# Mutants of a minibinder against a Bacillus phosphatase-domain protein

The target was a tyrosine specific protein phosphatases domain-containing protein from Bacillus.

Target sequence: MKYKILNDYDIRCYKPIGKHSCLIRVLEPEYKKVGIPYRLKNESDFSSVTELYFHDIRENLPQKERFILFNEDMANNVIELISQNQFDEVVVHCNAGQSRSAGIMLGIAMILKNKRLEEEILLDSYYMPNPIVVNSFRKALDM

Starting binder sequence: MKYEDLNPTEKKVVDEYLAKMKEAYDDESLDNEQKLDAIEMIFGDHISGGAWETLSPEQIVRSGKVLRAKLLEYDKLLN

The predicted pose of the binder on its target:
């Protein structure tokens, strides 16, 4: 399986390289009210597109009611998506391509028991996997 | 939602993003696709984090609607 972690700029023109490519989009909850600011030129070339709307919050804060957080229900949806399909490419993006999308891809590595992918993400200092995302996957996978 | 409907705090934030959009539009080193890409990123930056220290979530949405209208105006001009 091939994987890509991209930011919002790079996903716009990204052309999937797999025959059965999965796209998971991490989007701002405000886009539901305001609209997504950009288009994907090659969206139809993906065999699956899943949209997740949650904020990049790294800690449970006292003001958490102001934010939409990743949770076990969202993790279970990703687990079902990845477990029920045989994708040859998985692309995940968020705004910066560093925290939320890295957390999702690390969760996918745990679903697939892919230690090489897990190490590639954890050892690359560019990525700062969102701990709420990662912990939600650990809970959903009973780890 | 129109610019005139915004309160002074919202206008101050919006003015900064409008200025950035105009700077990208006026940048002759960029072709039209590059200009629109830059303007889209400036709008996305407002929504995703740039204004969160100053504006409440409701204000982010209100100001975002004003910036969205401007983005659509630039999209028409560049296409």
């Amino acid at each position: 399986m091939k994987y890509k972690i991209l930011n919002d700029y790079d996903i716009r023109c990204y052309k999937p390289i797999g025959k059965h490519s999965c796209l998971i989009r991490v989007l701002e909850p405000e886009y539901k009210k305001v609209g997504i600011p950009y288009r994907l030129k090659n969206e139809s070339d993906f065999s699956s597109v899943t949209e997740l709307y949650f904020h990049d919050i790294r800690e449970n804060l006292p003001q958490k009611e102001r934010f939409i957080l990743f949770n076990e229900d969202m993790a279970n949806n990703v687990i079902e998506l990845i477990s029920q399909n045989q994708f040859d490419e998985v692309v995940v993006h968020c705004n910066a391509g560093q925290s939320r999308s890295a957390g999702i891809m690390l969760g996918i590595a745990m679903i697939l028991k892919n230690k090489r992918l897990e190490e590639e993400i954890l050892l690359d200092s560019y990525y700062m996997p969102n701990p709420i995302v990662v912990n939600s996957f650990r809970k959903a996978l009973d780890m | 939602m129109k610019y005139e409907d915004l309160n002074p705090t919202e206008k101050k934030v919006v003015d900064e993003y409008l200025a950035k959009m105009k700077e990208a539009y006026d940048d002759e080193s960029l072709d039209n696709e590059q200009k629109l890409d830059a303007i889209e990123m400036i709008f996305g930056d407002h929504i995703s984090g740039g204004a969160w220290e100053t504006l409440s979530p409701e204000q982010i949405v209100r100001s975002g609607k004003v910036l969205r209208a401007k983005l659509l105006e630039y999209d028409k001009l560049l296409n």

All structures and binding outcomes described here were predicted by computation, and none was measured in an assay.

## Helix 2 near target Y9 and R12

Mutant 1 introduced D37→E, M41→E and D75→T into the starting binder, the initial template. In helix 2, D37 had formed a salt bridge with target R12 and M41 had rested on target Y9; in helix 3, D75 had paired with target R39. The complex was predicted to be far less tight than the template's. No reliable pose emerged, although a carboxylate would plausibly be a poor substitute for methionine against an aromatic ring.

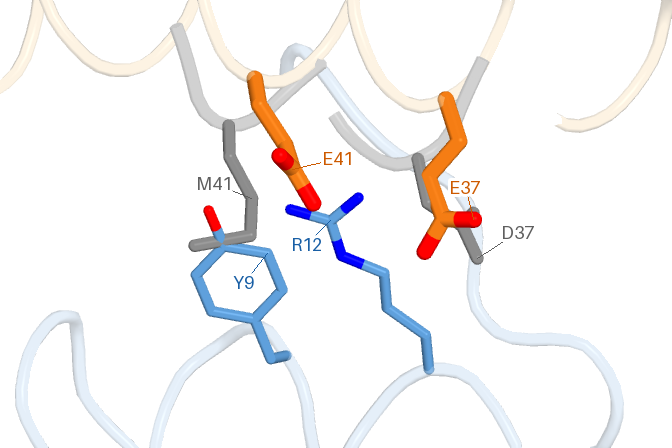
M41→E and D37→E beside target Y9 and R12, with old side chains gray, new ones orange and target residues blue. Throughout, dashed lines are the polar contacts of just the one model drawn; the discussion ignores those that don't recur across predictions.

Mutant 2 carried D37→K and K65→N, replacing the partner of target R12 and a helix 3 lysine that grazed target K33 and V34. The computed verdict was a roughly equivalent binder, and the template was retained. K37 lay against target Y9, N65 remained peripheral, and binder D75 lost its salt bridge. The ion pairs at 37 and 75 thus seemed dispensable, which cast suspicion on M41→E in mutant 1.

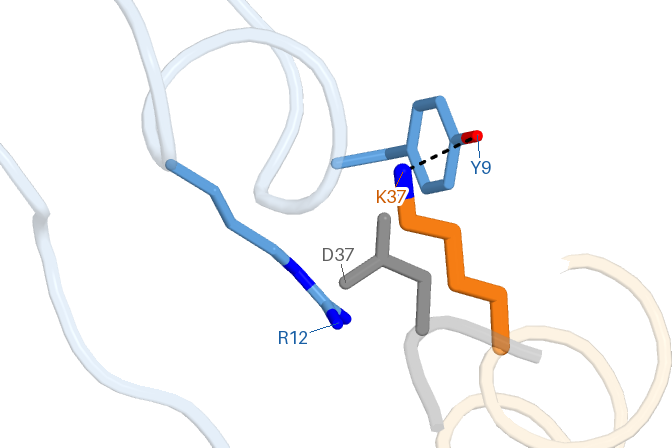
D37→K with target Y9 and R12.

## The surface from target E28 to Y38

Mutant 3 combined V61→Y and K65→V in helix 3, where V61 had contacted target E30, K33 and V34 and K65 had brushed the last two. Under these mutations, predicted binding was far worse. The binder could not be placed with confidence; tyrosine may have been too large for the valine's site.

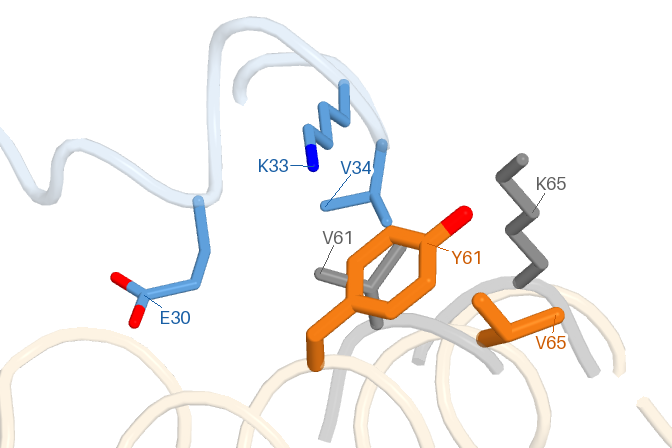
V61→Y and K65→V with target E30, K33 and V34.

Mutant 4 carried W52→L and R68→K. W52, late in helix 2, had touched target E30, H55 and F67, while R68 in helix 3 had met target G35 and hydrogen-bonded to the I36 backbone. The pair underperformed the template in the prediction. Its pose was uncertain, but loss of the broad indole surface was one possible cause.

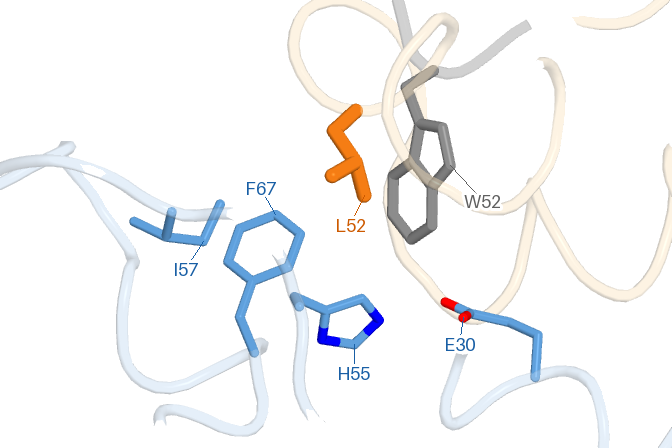
W52→L with target E30, H55, I57 and F67.

Mutant 5 joined K12→E and S48→D to R68→K. K12 in helix 1 had no stable target contact, whereas S48 in helix 2 had sat against target E28 and hydrogen-bonded to N95. By the model's reckoning, this was a weaker binder than the template. No dependable contacts could be read, though aspartate may have been repelled by target E28.

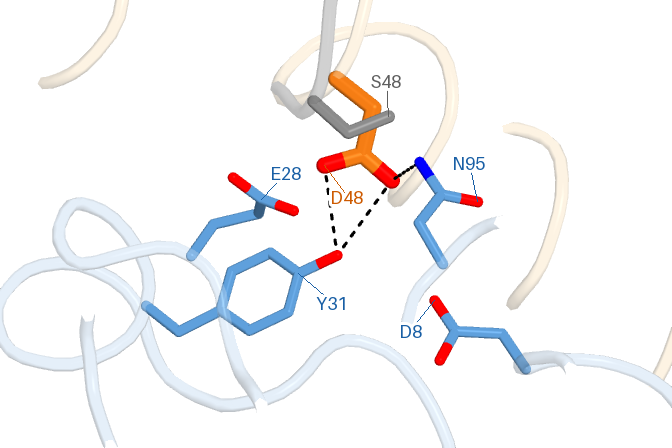
S48→D with target D8, E28, Y31 and N95.

Mutant 6 carried F43→Y and P57→A. F43 in helix 2 had leaned on target V34 and P37, and P57 at the start of helix 3 on target R66. The modelled complex held together far less tightly than the template's. Its geometry was unresolved; either a hydroxyl on a nonpolar patch or loss of the proline's packing could have contributed.

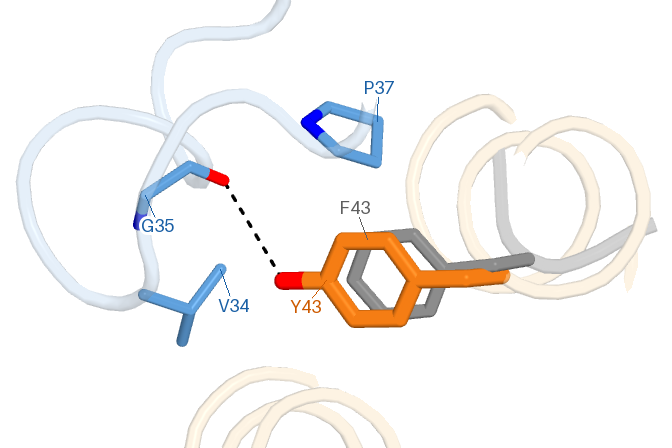
F43→Y with target V34, G35 and P37.

Mutant 7 paired K35→R, at a helix 2 position lacking steady contacts, with F43→H, which replaced the ring facing target V34 and P37. The predicted verdict was a severely impaired binder. No trustworthy pose was found, but histidine was perhaps too polar for this patch.

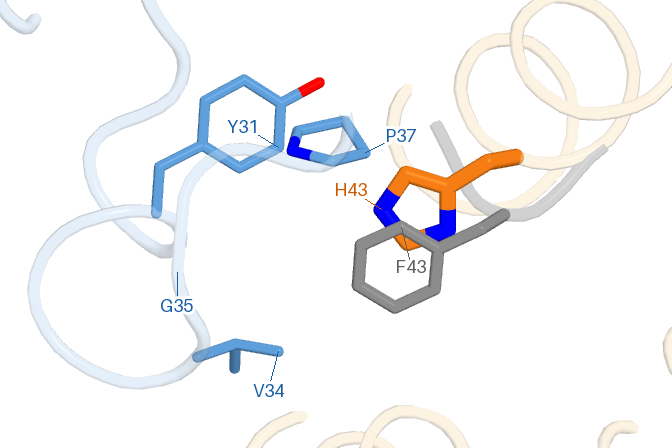
F43→H, overlaid on the template's pose, with target Y31, V34, G35 and P37.

Mutant 8 carried L36→P and E40→R in helix 2. L36 had made no lasting target contact, while E40 had paired with target R12 and lain against P37 and Y38. With these mutations, computed binding was worse. The pose was undetermined. Proline could have distorted the helix, and arginine could have repelled target R12.

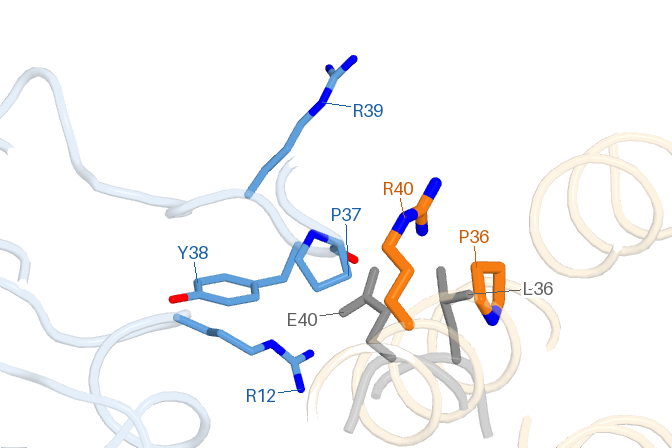
E40→R and L36→P with target R12, P37, Y38 and R39.

Mutant 9 combined L36→K, I47→Q and S48→Y. Unlike the noncontacting L36, I47 had nestled among target E28, E30, Y31 and V34, and S48 against target E28 and N95. In predicted binding, the set fell far short of the template. It yielded no convincing pose; added polarity at 47 or bulk at 48 may have been responsible.

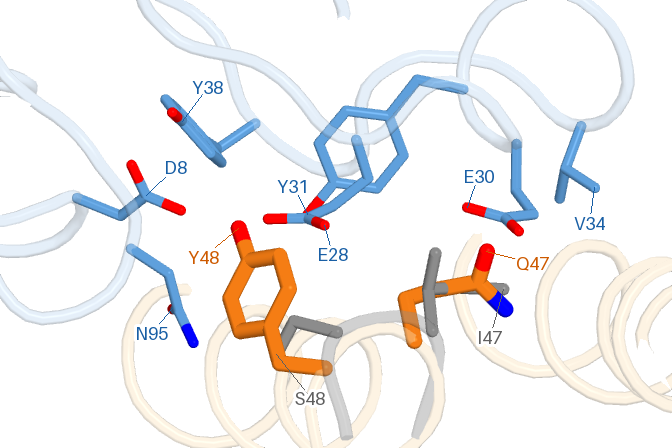
S48→Y and I47→Q, overlaid on the template's pose, with target residues including E28, Y31, V34 and N95.

Mutant 10 carried F43→L, R68→K and L72→E. F43 had touched target V34 and P37, R68 had engaged target G35 and I36, and L72 in helix 3 had no steady partner. The model judged this a far stronger binder, and it became the template. L43 kept only target P37, K68 settled against target V34, and E72 stayed free, while binder L71 and D75 lost their contacts. The smaller, still nonpolar leucine may have let helix 2 seat better, but this mutant alone could not apportion the gain.

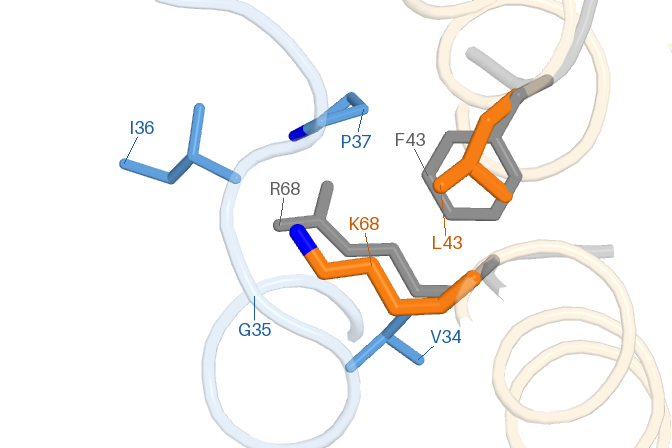
R68→K and F43→L with target V34, G35, I36 and P37.

## The central face of helix 2 and its flanks

Mutant 11 added S48→R, S56→D and V61→M to the new template. S48 had contacted target E28 and N95, the loop residue S56 had skimmed target R66, and V61 had met target E30 and K33. The complex was predicted to be far less tight. Yet R48 formed a salt bridge with target D8 and hydrogen bonds to Y31 and N95, D56 paired with target R66, and M61 retained target K33. Binder E33, D37 and E40 each lost a contact, suggesting that the longer side chains displaced helix 2.

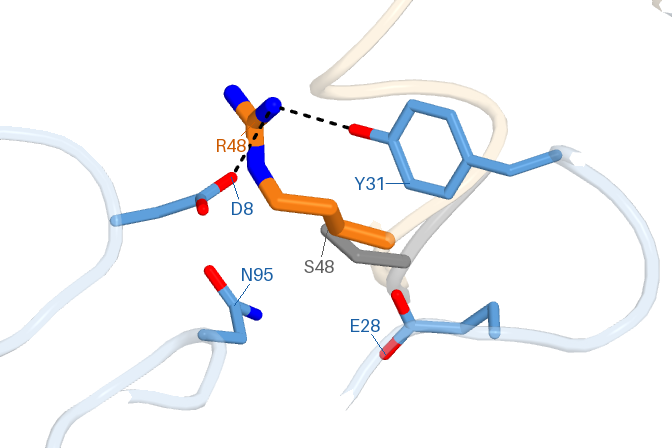
S48→R with target D8, E28, Y31 and N95.

Mutant 12 carried D37→F, I47→V and I60→V. D37 had paired with target R12, I47 had spanned target E28, E30, Y31 and V34, and I60 in helix 3 had grazed target E30. Under these mutations, modelled binding was far worse. F37 touched target R12 without an ion pair, V47 exchanged target E28 and V34 for I36, and V60 met target E30. Binder L43 also moved from target P37 to I36, so shortening residue 47 may have shifted the central packing.

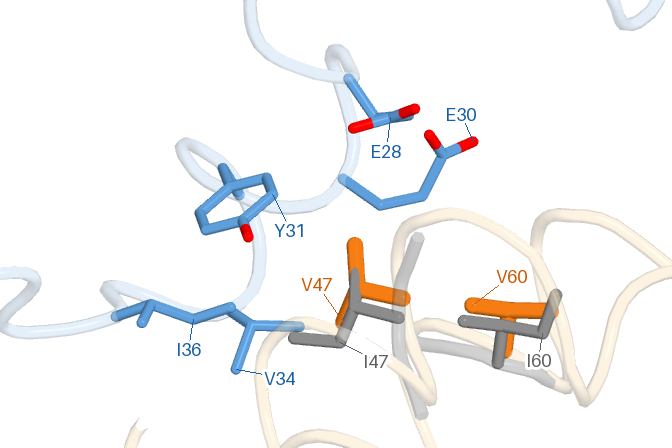
I47→V and I60→V with target E28, E30, Y31, V34 and I36.

Mutant 13 combined E16→Q, at a noncontacting helix 1 position, with the reversion L43→F, where leucine had touched target P37. It greatly underperformed the template in the prediction. F43 regained target V34 alongside P37, and Q16 made no steady contact. The contacts did not explain the loss, but position 43 was its likelier source, supporting a role for leucine in mutant 10.

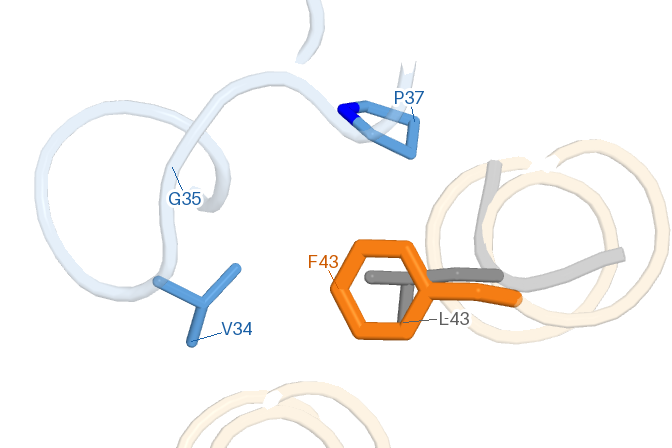
L43→F with target V34, G35 and P37.

Mutant 14 carried E33→D, I47→F and W52→Y, all in helix 2. E33 had paired with target K41, I47 had occupied the site around target Y31, and W52 had touched target H55 and F67. By the model's estimate, the result was a weaker binder. The shorter D33 lost the salt bridge, and both F47 and binder S48 lost target E28. These losses may have outweighed new hydrogen bonds from Y52 to target E30 and H55.

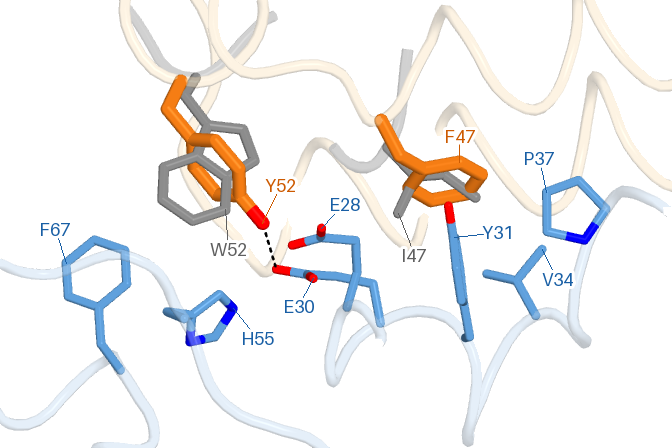
I47→F and W52→Y with target residues including E28, E30, Y31, H55 and F67.

Mutant 15 carried I47→R and K65→F, replacing residues that had rested around target Y31 and on target K33, respectively. The computed complex was far less tight than the template's. Its arrangement was uncertain, but a charged arginine probably suited target Y31 and V34 poorly, despite the nearby glutamates.

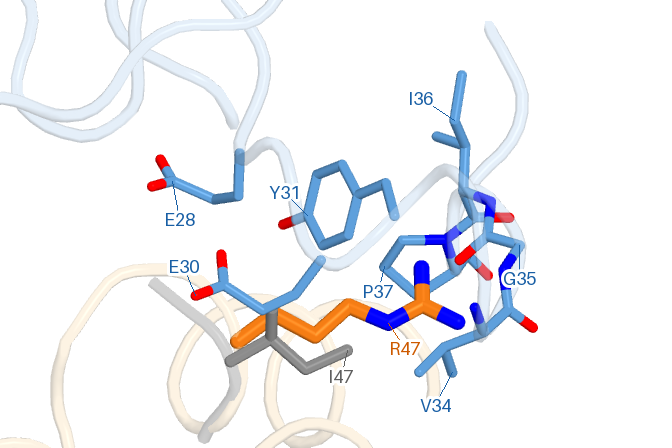
I47→R, overlaid on the template's pose, with target residues including E28, E30, Y31 and V34.

Mutant 16 combined D37→W, E40→W and V61→Q. D37 had paired with target R12, E40 had lain on target P37 and Y38, and V61 on target E30 and K33. The model's verdict was a greatly impaired binder. No pose was reliable; tryptophans a helical turn apart may have crowded the surface near target R12.

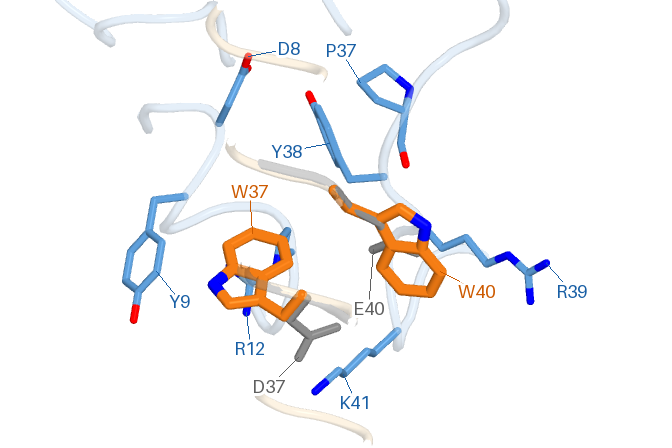
E40→W and D37→W, overlaid on the template's pose, with target residues including Y9, R12, P37 and Y38.

## The end of helix 2 and the adjoining loop

Mutant 17 carried E53→L at the end of helix 2 and T54→G in the following loop, neither of which had steadily touched the target. With these mutations, predicted binding was better, and the mutant became the template. The new residues also lacked stable contacts. However, binder D45 and S48 gained hydrogen bonds to target N95 and E28, respectively, and binder A51 reached target F67 as binder W52 left target H55 and F67. The effect appeared indirect, perhaps through a reshaped turn, and neither mutation was tested alone.

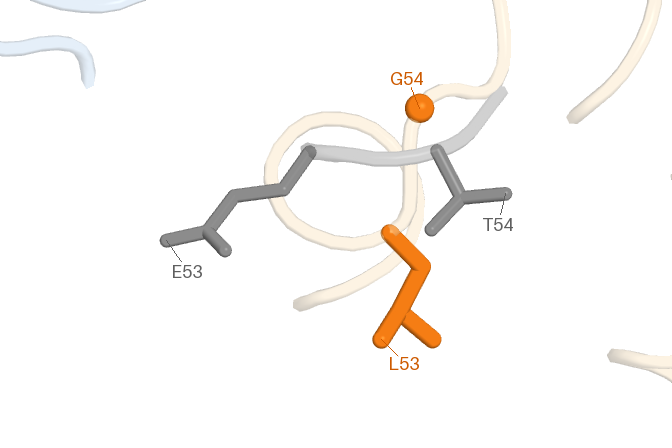
T54→G and E53→L, with the old binder overlaid on the new pose and no target residue near enough to draw.

Mutant 18 carried M41→F, S48→D and P57→N. M41 had contacted target D8, Y9, R12 and Y38, S48 had hydrogen-bonded to target E28 and R100, and P57 had rested on target R66 and F67. The set stood far below the template in predicted binding. F41 only brushed target R12, which also lost its salt bridge to binder D37, and D48 lay near the like charges of target D8 and E28. Lost packing and repulsion probably outweighed the hydrogen bonds from D48 to target Y31 and N95 and from N57 to target R66.

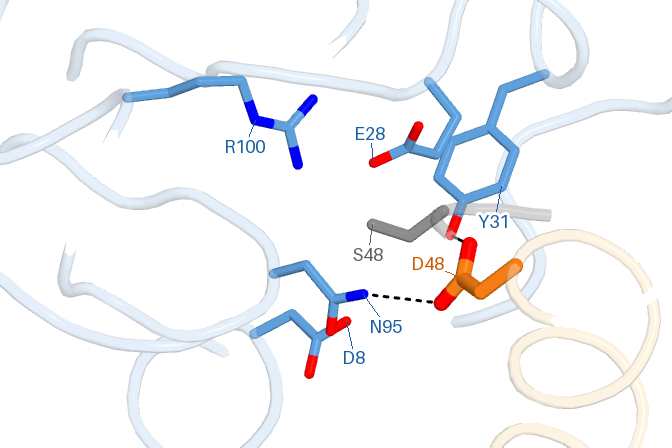
S48→D with target D8, E28, Y31, N95 and R100.

Mutant 19 paired S48→D with K65→I. S48 had engaged target E28, N95 and R100, while K65 had scarcely reached target K33 and V34. By the model's reckoning, this was a far weaker binder. D48 formed a salt bridge with target R100 but remained close to E28, and I65 stayed marginal. Repulsion from target E28 was consistent with every mutant containing S48→D, although that mutation never appeared alone.

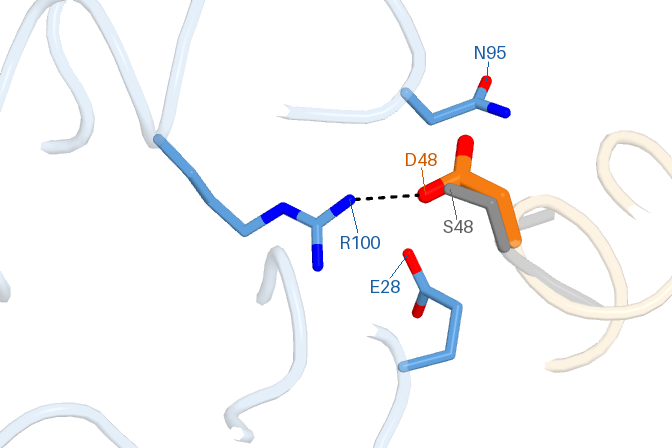
S48→D with target E28, N95 and R100.

## The interface as a whole

The best design was mutant 17, which carried F43→L, E53→L, T54→G, R68→K and L72→E and was predicted to bind far better than the starting binder. Its interface was modelled with confidence.

Final binder sequence: MKYEDLNPTEKKVVDEYLAKMKEAYDDESLDNEQKLDAIEMILGDHISGGAWLGLSPEQIVRSGKVLKAKLEEYDKLLN

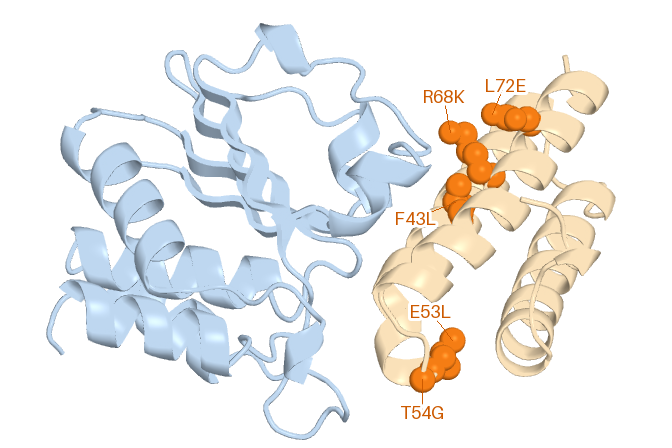
The final complex, with the target pale blue, the binder pale orange and side chains differing from the start as orange spheres.

The predictions favored a helix 2 face built on nonpolar, nonaromatic side chains: M41 against target Y9 and Y38, L43 on target P37, and I47 against target Y31 and V34. At 48 they favored serine, small and neutral, which hydrogen-bonded to both target E28 and R100. Acidic D37 and E40 flanked this core by pairing with target R12, although the charge at 37 appeared dispensable in the starting binder. Further along, binder A51, W52 and P57 covered the target's D56 to F67 region and binder E58 paired with target R66. Compact I60 and V61 met target E30, and binder K68 hydrogen-bonded to the target's V34 backbone.

The predictions disfavored mutants with aromatic rings at 43, acidic or bulky residues at 48, larger residues at 61, or any of the replacements tried for binder E40, M41, I47, W52 and P57. Because mutations came in groups, these preferences remained inferences. Additional salt bridges and hydrogen bonds did not rescue predicted binding where the existing packing was disturbed or like charges were brought together.